# Shaping a minibinder against a dinoflagellate phosphatase domain

Our target was an inositol polyphosphate-related phosphatase domain-containing protein from Dinophyceae, or possibly one domain of it: MWPLFEEAAIHFPPTYKFDAHTARYDSSKKQRVPSWTDRILWKRDPHIRPVAYHSVEGMQCSDHRPIFAQFEVQVDLSNWEGPDEDVPDSRRCWSSS

We started from this 88-residue minibinder: QLRVTLDIWLFPDGRVRVLGTIPNRPISRSDRERFRYAIFRTSRKIPADPNRRDRRKSSHFLSKNNMTMTLRRYPAGAADADADADAQ

Folding the sequences together gives this model.
């Protein structure tokens, strides 16, 4: 039971199981029924508002499609510790992540 | 308080990518740098895990910012089509 977790409405097709490199669902002898095996949920919180929830249909190299969720979140930085300038981490250019 | 747009991807191999972006509005330089640093640390430290093991590691950044999220990957056949039958 998940009384405190929410999930946005799913408006994307099942993300599993595809024949890889195609848009076709499983054509093997299994004939697996397409399903939403991958999900993103969050604990109910007035500071978190869901904005988007969808599959990434263009990434077809797998029998799953990736899923994506976007939120607007209010955060409090008032007690945040400053950055540590001891930094291999500044070299990691995390804008690519 | 600062409003952040948080993007989360769950990839087929179970990897998770988290990206937070600051709204296009004036904020102090120190707040912008603090937020960028927090995202940088979190993105480095969230290893992929397609099952329940991943939720603790993925939630570290989210918990520090007063958020709790979980990423679920159900076994094939256990997640049915009723998750959003009206979306068909």
């Amino acid at each position: 039971m998940w009384p405190l977790f929410e999930e946005a409405a799913i408006h994307f097709p099942p993300t599993y199981k595809f024949d890889a490199h195609t848009a076709r669902y499983d054509s093997s002898k299994k004939q697996r029924v397409p399903s939403w095996t991958d999900r993103i949920l969050w604990k109910r919180d007035p500071h978190i508002r869901p904005v988007a929830y969808h599959s990434v249909e263009g990434m077809q190299c797998s029998d799953h499609r990736p899923i994506f969720a976007q939120f607007e979140v209010q955060v409090d930085l008032s007690n945040w510790e400053g950055p540590d300038e001891d930094v291999p981490d500044s070299r990691r250019c995390w804008s690519s992540s | 308080q600062l409003r952040v747009t948080l993007d989360i991807w769950l990839f087929p191999d179970g990897r998770v990518r988290v990206l937070g972006t600051i709204p296009n509005r004036p904020i102090s330089r120190s707040d912008r740098e603090r937020f960028r640093y927090a995202i940088f640390r979190t993105s480095r430290k969230i290893p992929a895990d397609p099952n329940r093991r991943d939720r603790r590691k993925s939630s570290h950044f989210l918990s520090k910012n007063n958020m709790t999220m979980t990423l679920r990957r159900y076994p094939a056949g256990a997640a049915d089509a009723d998750a959003d039958a009206d979306a068909q």

The site centred on the target's strand from Ile67 to Val73, which paired with the binder's first strand through backbone hydrogen bonds. The binder's first helix lay against target Leu77, Trp80 and Pro83, and a loop, binder residues 68 to 74, ran along target Thr37 to Lys43.

All structures and outcomes here were computed, and no affinity was measured. At each step, we compared a mutated binder with the best design so far, the template.

## 1. Thr5→Arg

Thr5→Arg left predicted affinity unchanged. Threonine, in the first strand, had packed against target Gln70. Arginine kept that contact, hydrogen-bonded to Gln70 and formed a salt bridge with target Glu72, in a different pose. Exposed charge pairs often repay little more than the cost of shedding water, which may have applied here. We kept the template.

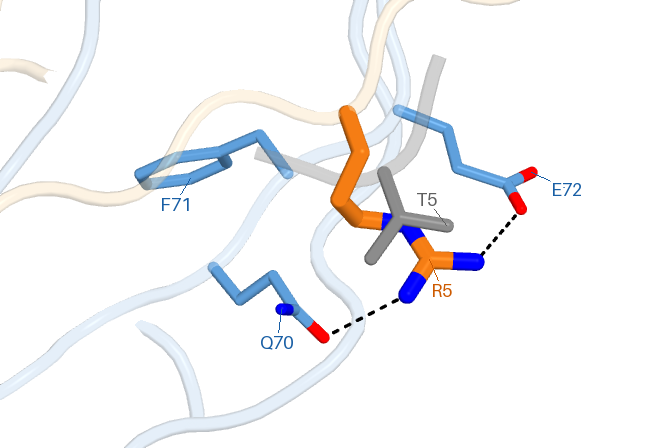
Thr5→Arg beside target Gln70, Phe71 and Glu72, with the old side chain gray, the new one orange and the target's residues blue. These views use one predicted model apiece and draw its polar contacts as dashes; some don't hold up in repeat predictions, and the text doesn't count them.

## 2. Thr5→Arg/Ala87→Gln

With Thr5→Arg/Ala87→Gln, predicted affinity again held level, and the template stayed. This time Arg5 only packed on target Gln70, so its salt bridge was evidently not dependable. Near the binder's end, Ala87 had grazed target Ile10, while glutamine found no lasting partner.

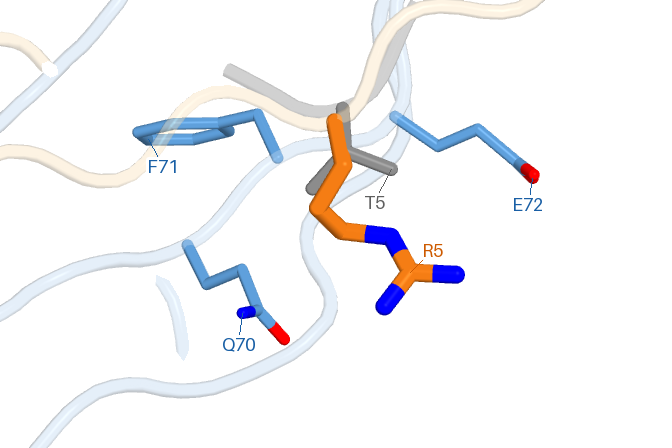
Thr5→Arg near target Gln70, Phe71 and Glu72.

## 3. Leu6→Met/Arg34→Lys

Leu6→Met/Arg34→Lys brought neither a predicted gain nor a loss, and we set it aside. Like leucine, methionine kept the strand's backbone bond to target Phe71 and packed on target Val73. In the helix, lysine lay against target Trp80 as arginine had. Both swaps preserved the chemistry and the contacts.

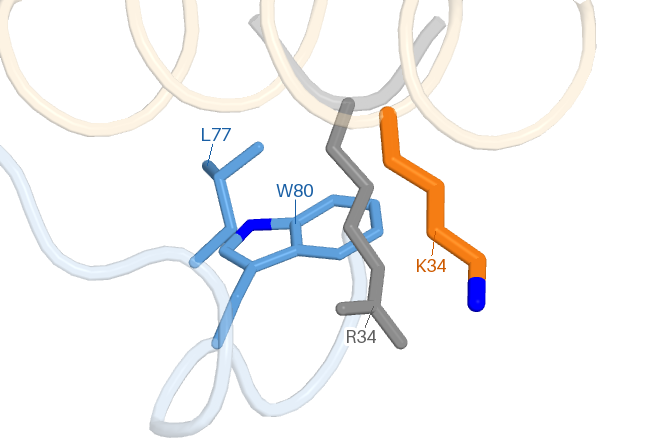
Arg34→Lys near target Leu77 and Trp80.

## 4. Ala87→Gln

Ala87→Gln on its own made no difference to predicted affinity. Glutamine now rested on target Trp36, replacing alanine's faint touch on target Ile10. Since it had found no partner in step 2, this tail probably had no settled place. The template was unchanged.

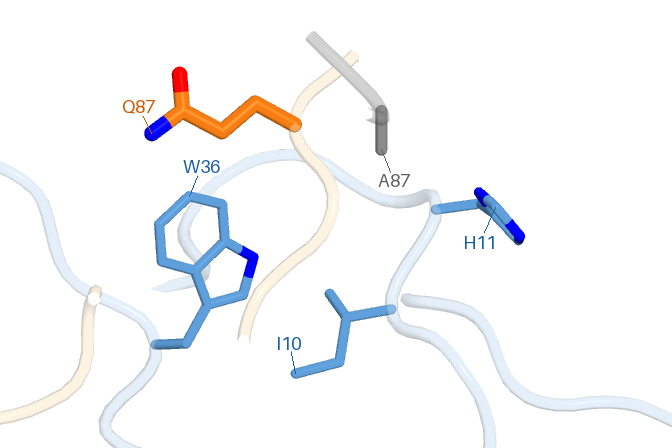
Ala87→Gln near target Ile10, His11 and Trp36.

## 5. Arg44→Thr

Predicted affinity stayed flat with Arg44→Thr, which we dropped. Neither side chain at this helix position made steady contact with the target, so the positive charge appeared dispensable.

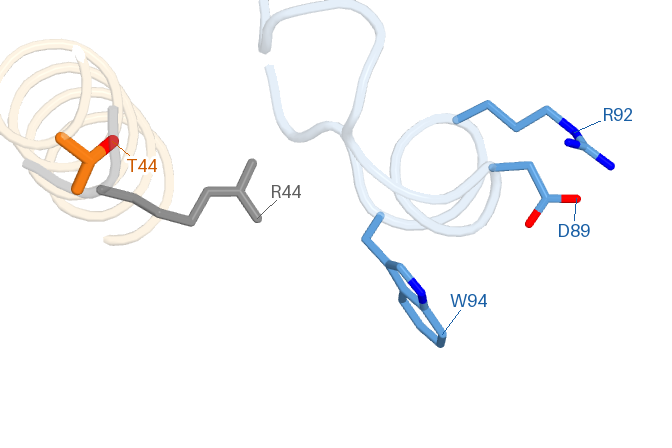
Arg44→Thr with target Asp89, Arg92 and Trp94.

## 6. Pro12→Leu/Phe35→Leu/Arg44→Ala

Pro12→Leu/Phe35→Leu/Arg44→Ala caused a large predicted loss and was discarded. Leu12 kept proline's contacts with target Ser62, His64 and Pro66 and added Arg65, but the binder's neighbouring Phe11 lost target Met59 and Pro66. In the helix, position 35 gave up a light touch on target Trp80, and position 44 still had no partner. A loosened loop or a less well packed helix might have been responsible, but we could not separate the mutations.

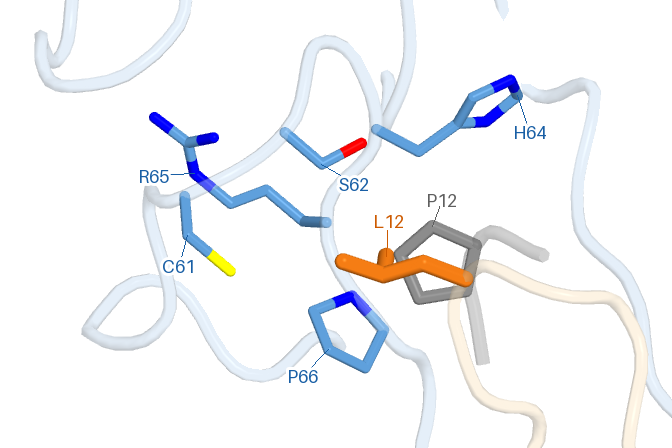
Pro12→Leu against the target loop from Cys61 to Pro66.

## 7. Val4→Ile/Thr70→Gly/Arg72→Met

Val4→Ile/Thr70→Gly/Arg72→Met did not move predicted affinity, so the template stood. Ile4 kept the backbone bond to target Val73 and added packing on Val73 and Val75. In the loop, Gly70 and Met72 lost backbone bonds to target Leu41 and Arg39, along with nearly all their packing. Either the effects cancelled or that loop contributed little.

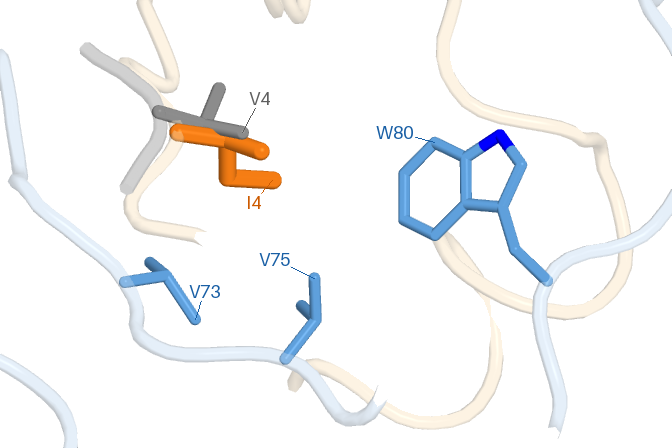
Val4→Ile near target Val73, Val75 and Trp80.

## 8. Asn65→Tyr/Asn66→His/Arg73→Leu

Asn65→Tyr/Asn66→His/Arg73→Leu was also neutral for predicted affinity and was not kept. Position 65 lost target Val75, and position 66 lost its faint contacts. Leu73 packed on target Ile40, replacing arginine's salt bridge with target Asp38. The loop's backbone bonds to target Leu41 and Arg39 disappeared again, suggesting a loosely held segment.

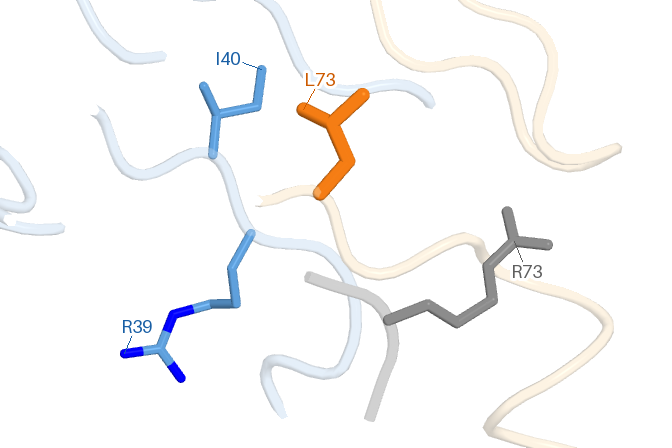
Arg73→Leu near target Arg39 and Ile40, with the old binder laid onto the new pose.

## 9. Thr5→Arg/Pro47→Leu

Predicted affinity rose with Thr5→Arg/Pro47→Leu, and this became the template. Arg5 simply packed on target Gln70. Pro47 had made no steady contact, but leucine packed on target Phe5 and Leu41 and formed a backbone bond with Leu41. The binder's third strand thus took over the target edge that residues 70 to 72 had held.

Proline lacks a backbone NH and fits poorly in paired strands, whereas leucine supplies both that donor and a hydrophobic side chain. Because Arg5 alone had been neutral, Leu47 was the likelier cause.

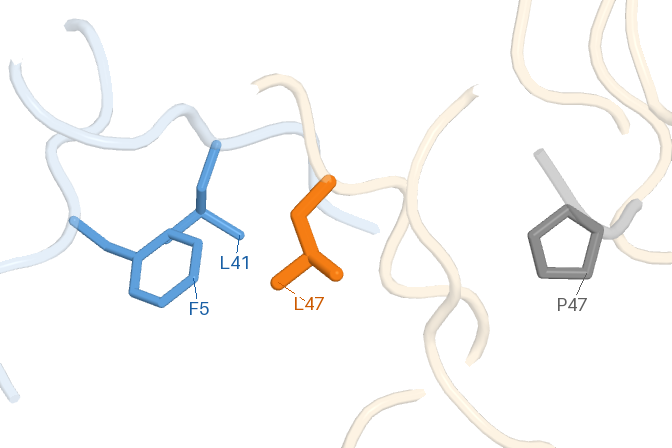
Pro47→Leu beside target Phe5 and Leu41, with the old binder laid onto the new pose.

## 10. Ile8→Val/Asp49→Glu

Ile8→Val/Asp49→Glu left predicted affinity where it was, and the template too. The smaller Val8 still bonded to the backbone of target Ala69 and packed on Phe71. In the third strand, Glu49 kept the backbone bond to target Arg39 but lost aspartate's packing there. Strand pairing survived both swaps.

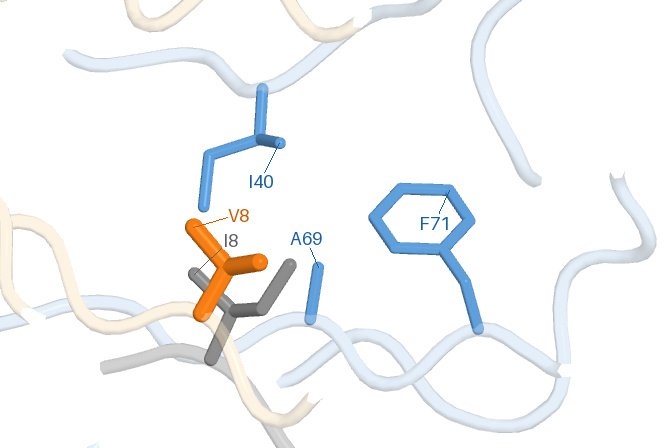
Ile8→Val near target Ile40, Ala69 and Phe71.

## 11. Thr68→Ile

Thr68→Ile produced no predicted change and was dropped. This loop residue had bonded to target Lys43 at the start, but had no steady contact in the current template. Isoleucine found none either.

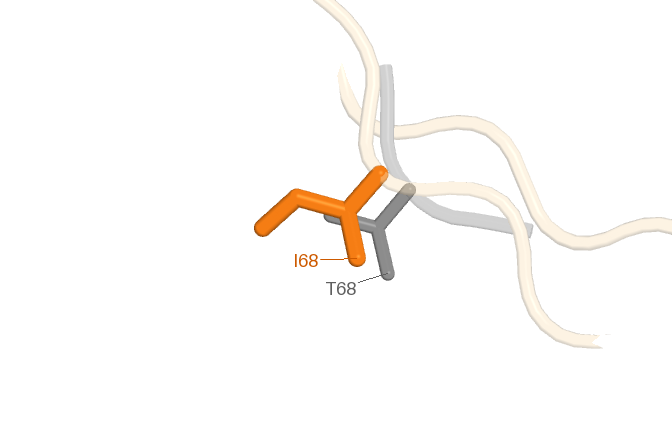
Thr68→Ile, with no target residue close enough to be drawn.

## 12. Val4→Met/Leu6→Phe/Asn51→Asp

After Val4→Met/Leu6→Phe/Asn51→Asp, predicted affinity was about the same, so we retained the template. With backbone bonds intact, Met4 added packing on target Val73, Phe6 on target Phe71, and Asp51 on target His64. Meanwhile, binder Thr42 lost target Ile48 and Val73. The larger side chains may just have redistributed the packing.

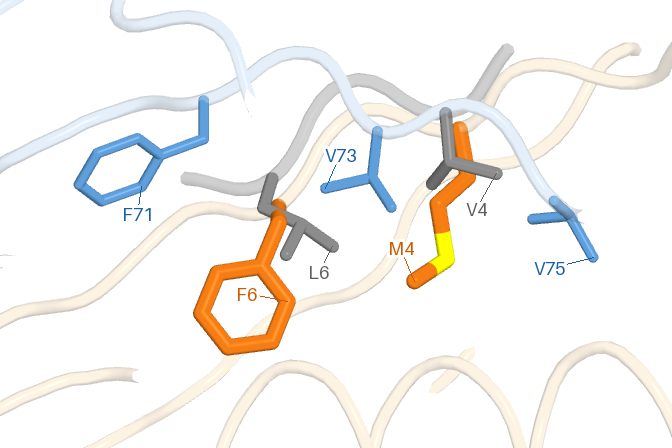
Val4→Met and Leu6→Phe against target Phe71, Val73 and Val75.

## 13. Arg5→Leu/Pro12→Arg

Arg5→Leu/Pro12→Arg had no appreciable effect on predicted affinity and was not adopted. Leu5 packed on target Glu72 instead of Gln70. Arg12 retained only target His64 among proline's partners. Proline was therefore not essential here, which cautioned against blaming its removal alone for step 6.

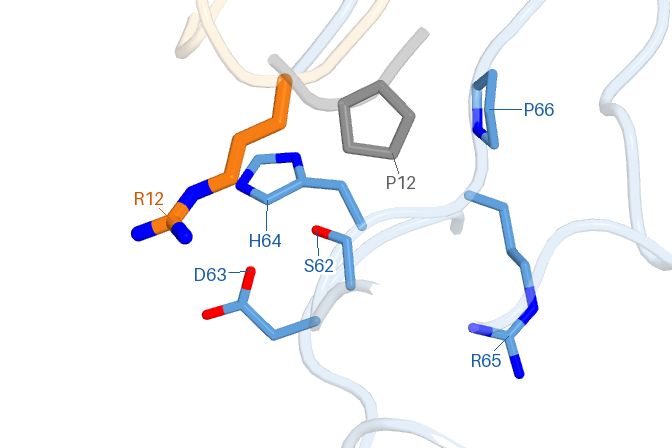
Pro12→Arg beside the target loop from Ser62 to Pro66.

## 14. Asp31→Glu

Asp31→Glu gave a predicted gain and entered the template. Asp31, in the helix, had lost its original contact with target Leu77, and glutamate restored it. The extra methylene plausibly provided reach, and glutamate also suits helices better. As the pose shifted, binder Leu2 packed on target Val75 and binder Arg3 formed a salt bridge with target Glu72, though some other contacts lapsed.

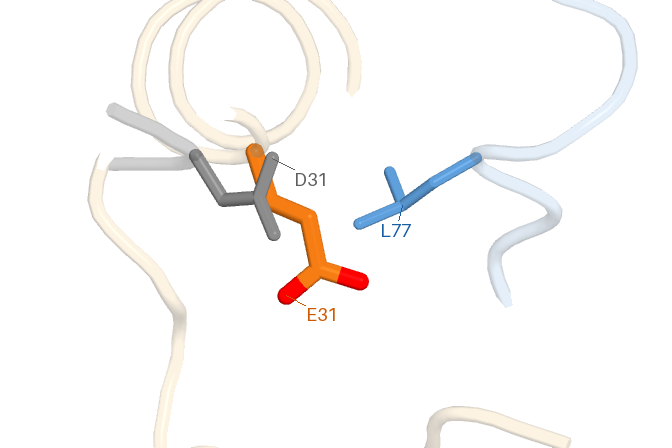
Asp31→Glu beside target Leu77.

## 15. Gln1→Pro/Arg5→Thr/Arg29→Lys

Predicted affinity held steady with Gln1→Pro/Arg5→Thr/Arg29→Lys, and the template remained. Pro1 lost glutamine's hydrogen bond to target Gln74, while helix position 29 stayed out of contact. Thr5 packed on target Gln70 as arginine had, another sign that position 5 was permissive.

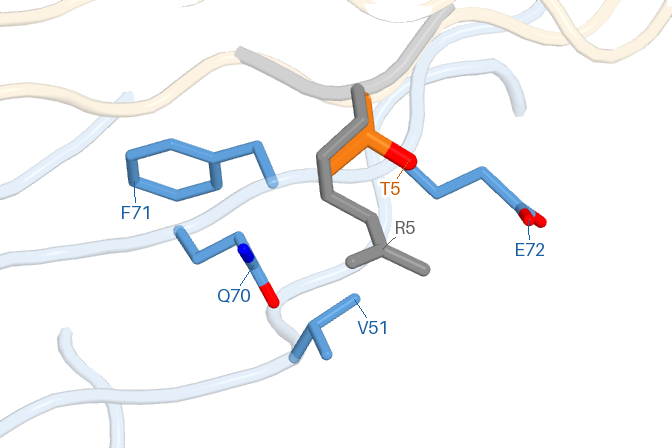
Arg5→Thr near target Val51, Gln70, Phe71 and Glu72.

## 16. Lys45→Ser/Met69→Phe

Predicted affinity fell with Lys45→Ser/Met69→Phe, and we rejected it. At the helix's end, Lys45 had made a salt bridge with target Asp45, packed on target Ile48 and bonded to the backbone of target Lys43. Serine did none of this. Phe69, unlike the methionine before it, packed on target Trp42, Ile48 and Phe71, while binder Glu31 lost target Leu77. Losing the lysine, drawing the loop back onto the target, or both could have explained the result.

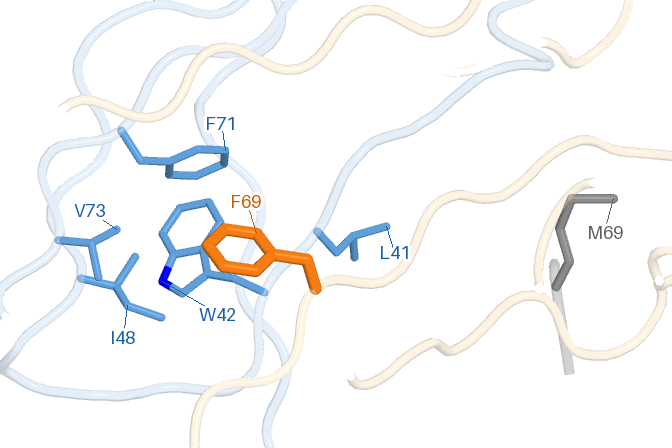
Met69→Phe among target Trp42, Ile48 and Phe71, with the old binder laid onto the new pose.

## 17. Asp7→Ile/Ile8→Val/Met69→Leu

Asp7→Ile/Ile8→Val/Met69→Leu yielded a predicted gain, and all three went into the template. Asp7 had packed on target Phe68 and hydrogen-bonded to Gln70, whereas isoleucine only packed on Gln70. Val8 kept isoleucine's contacts, and position 69 stayed off the target. Nearby, binder Trp9 gained target Met59. Isoleucine favors strands far more than aspartate does and may have steadied the pairing, but no mutation here was tested alone.

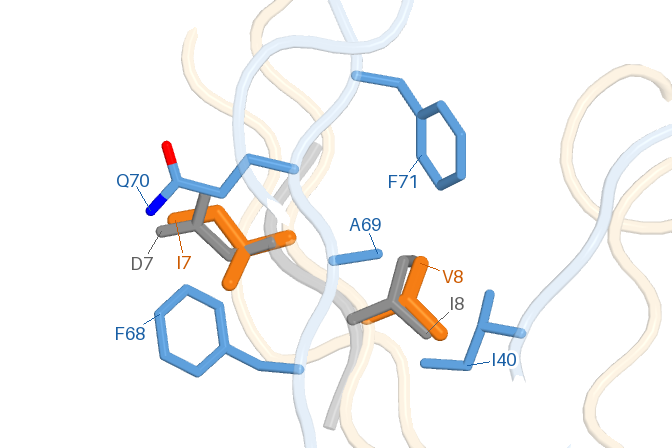
Asp7→Ile and Ile8→Val near target Ile40 and the strand from Phe68 to Phe71.

## 18. Trp9→Phe/Arg17→Ile

Trp9→Phe/Arg17→Ile led to a large predicted loss, so we kept the template. Tryptophan had spanned target Val56, Met59, Pro66 and Phe68, but phenylalanine reached only Phe68. Binder Phe11 picked up Met59 and Pro66, apparently without making up the difference. Position 17, in the second strand, had no steady target contact either way. The smaller ring was the natural suspect, although Ile17 could have affected the binder's fold.

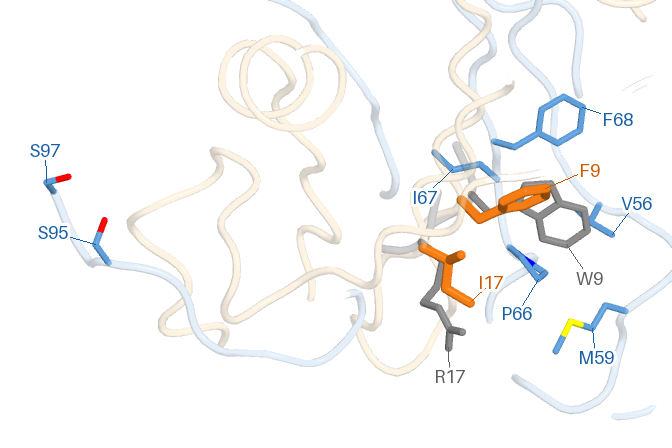
Trp9→Phe and Arg17→Ile, with target residues including Val56, Met59, Pro66 and Phe68.

## What this target wanted

The best design came from step 17 and carried Thr5→Arg/Asp7→Ile/Ile8→Val/Asp31→Glu/Pro47→Leu/Met69→Leu. It showed a large predicted gain over the start, with a confidently modelled interface.

Its sequence was: QLRVRLIVWLFPDGRVRVLGTIPNRPISRSERERFRYAIFRTSRKILADPNRRDRRKSSHFLSKNNMTLTLRRYPAGAADADADADAQ

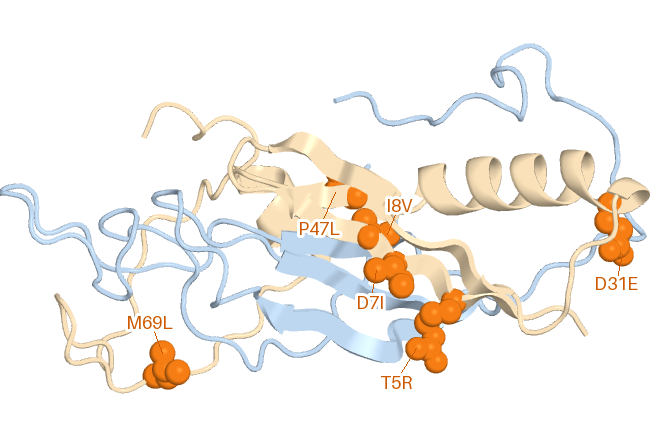
The final complex, with the target pale blue, the binder pale orange and the side chains that differ from the start as orange spheres.

The predictions favored a binder that paired with two target strands. Binder positions 2, 4, 6, 8 and 10 bonded along target Ile67 to Val75 and carried hydrophobic side chains, with extra bulk at 4 and 6 bringing no evident benefit. Positions 47 and 49 paired with target Leu41 and Arg39, and at 47 the predictions preferred leucine, with its free backbone NH, to proline.

Around that pairing, the favored design had a strand-forming residue at 7 and a broad aromatic at 9, covering target Val56, Met59, Pro66 and Phe68. Its helix offered glutamate at 31 to reach target Leu77, a long side chain at 34 against target Trp80, and lysine at 45 opposite target Asp45. Position 5 and the binder's tail were permissive.

The changes to avoid, each seen only in combination, were shrinking Trp9 with Arg17→Ile, removing Lys45 with Met69→Phe, and Pro12→Leu/Phe35→Leu/Arg44→Ala. Overall, the predictions favored well-paired strands and side chains long enough to reach their partners, while added contacts alone were no guarantee of a predicted gain.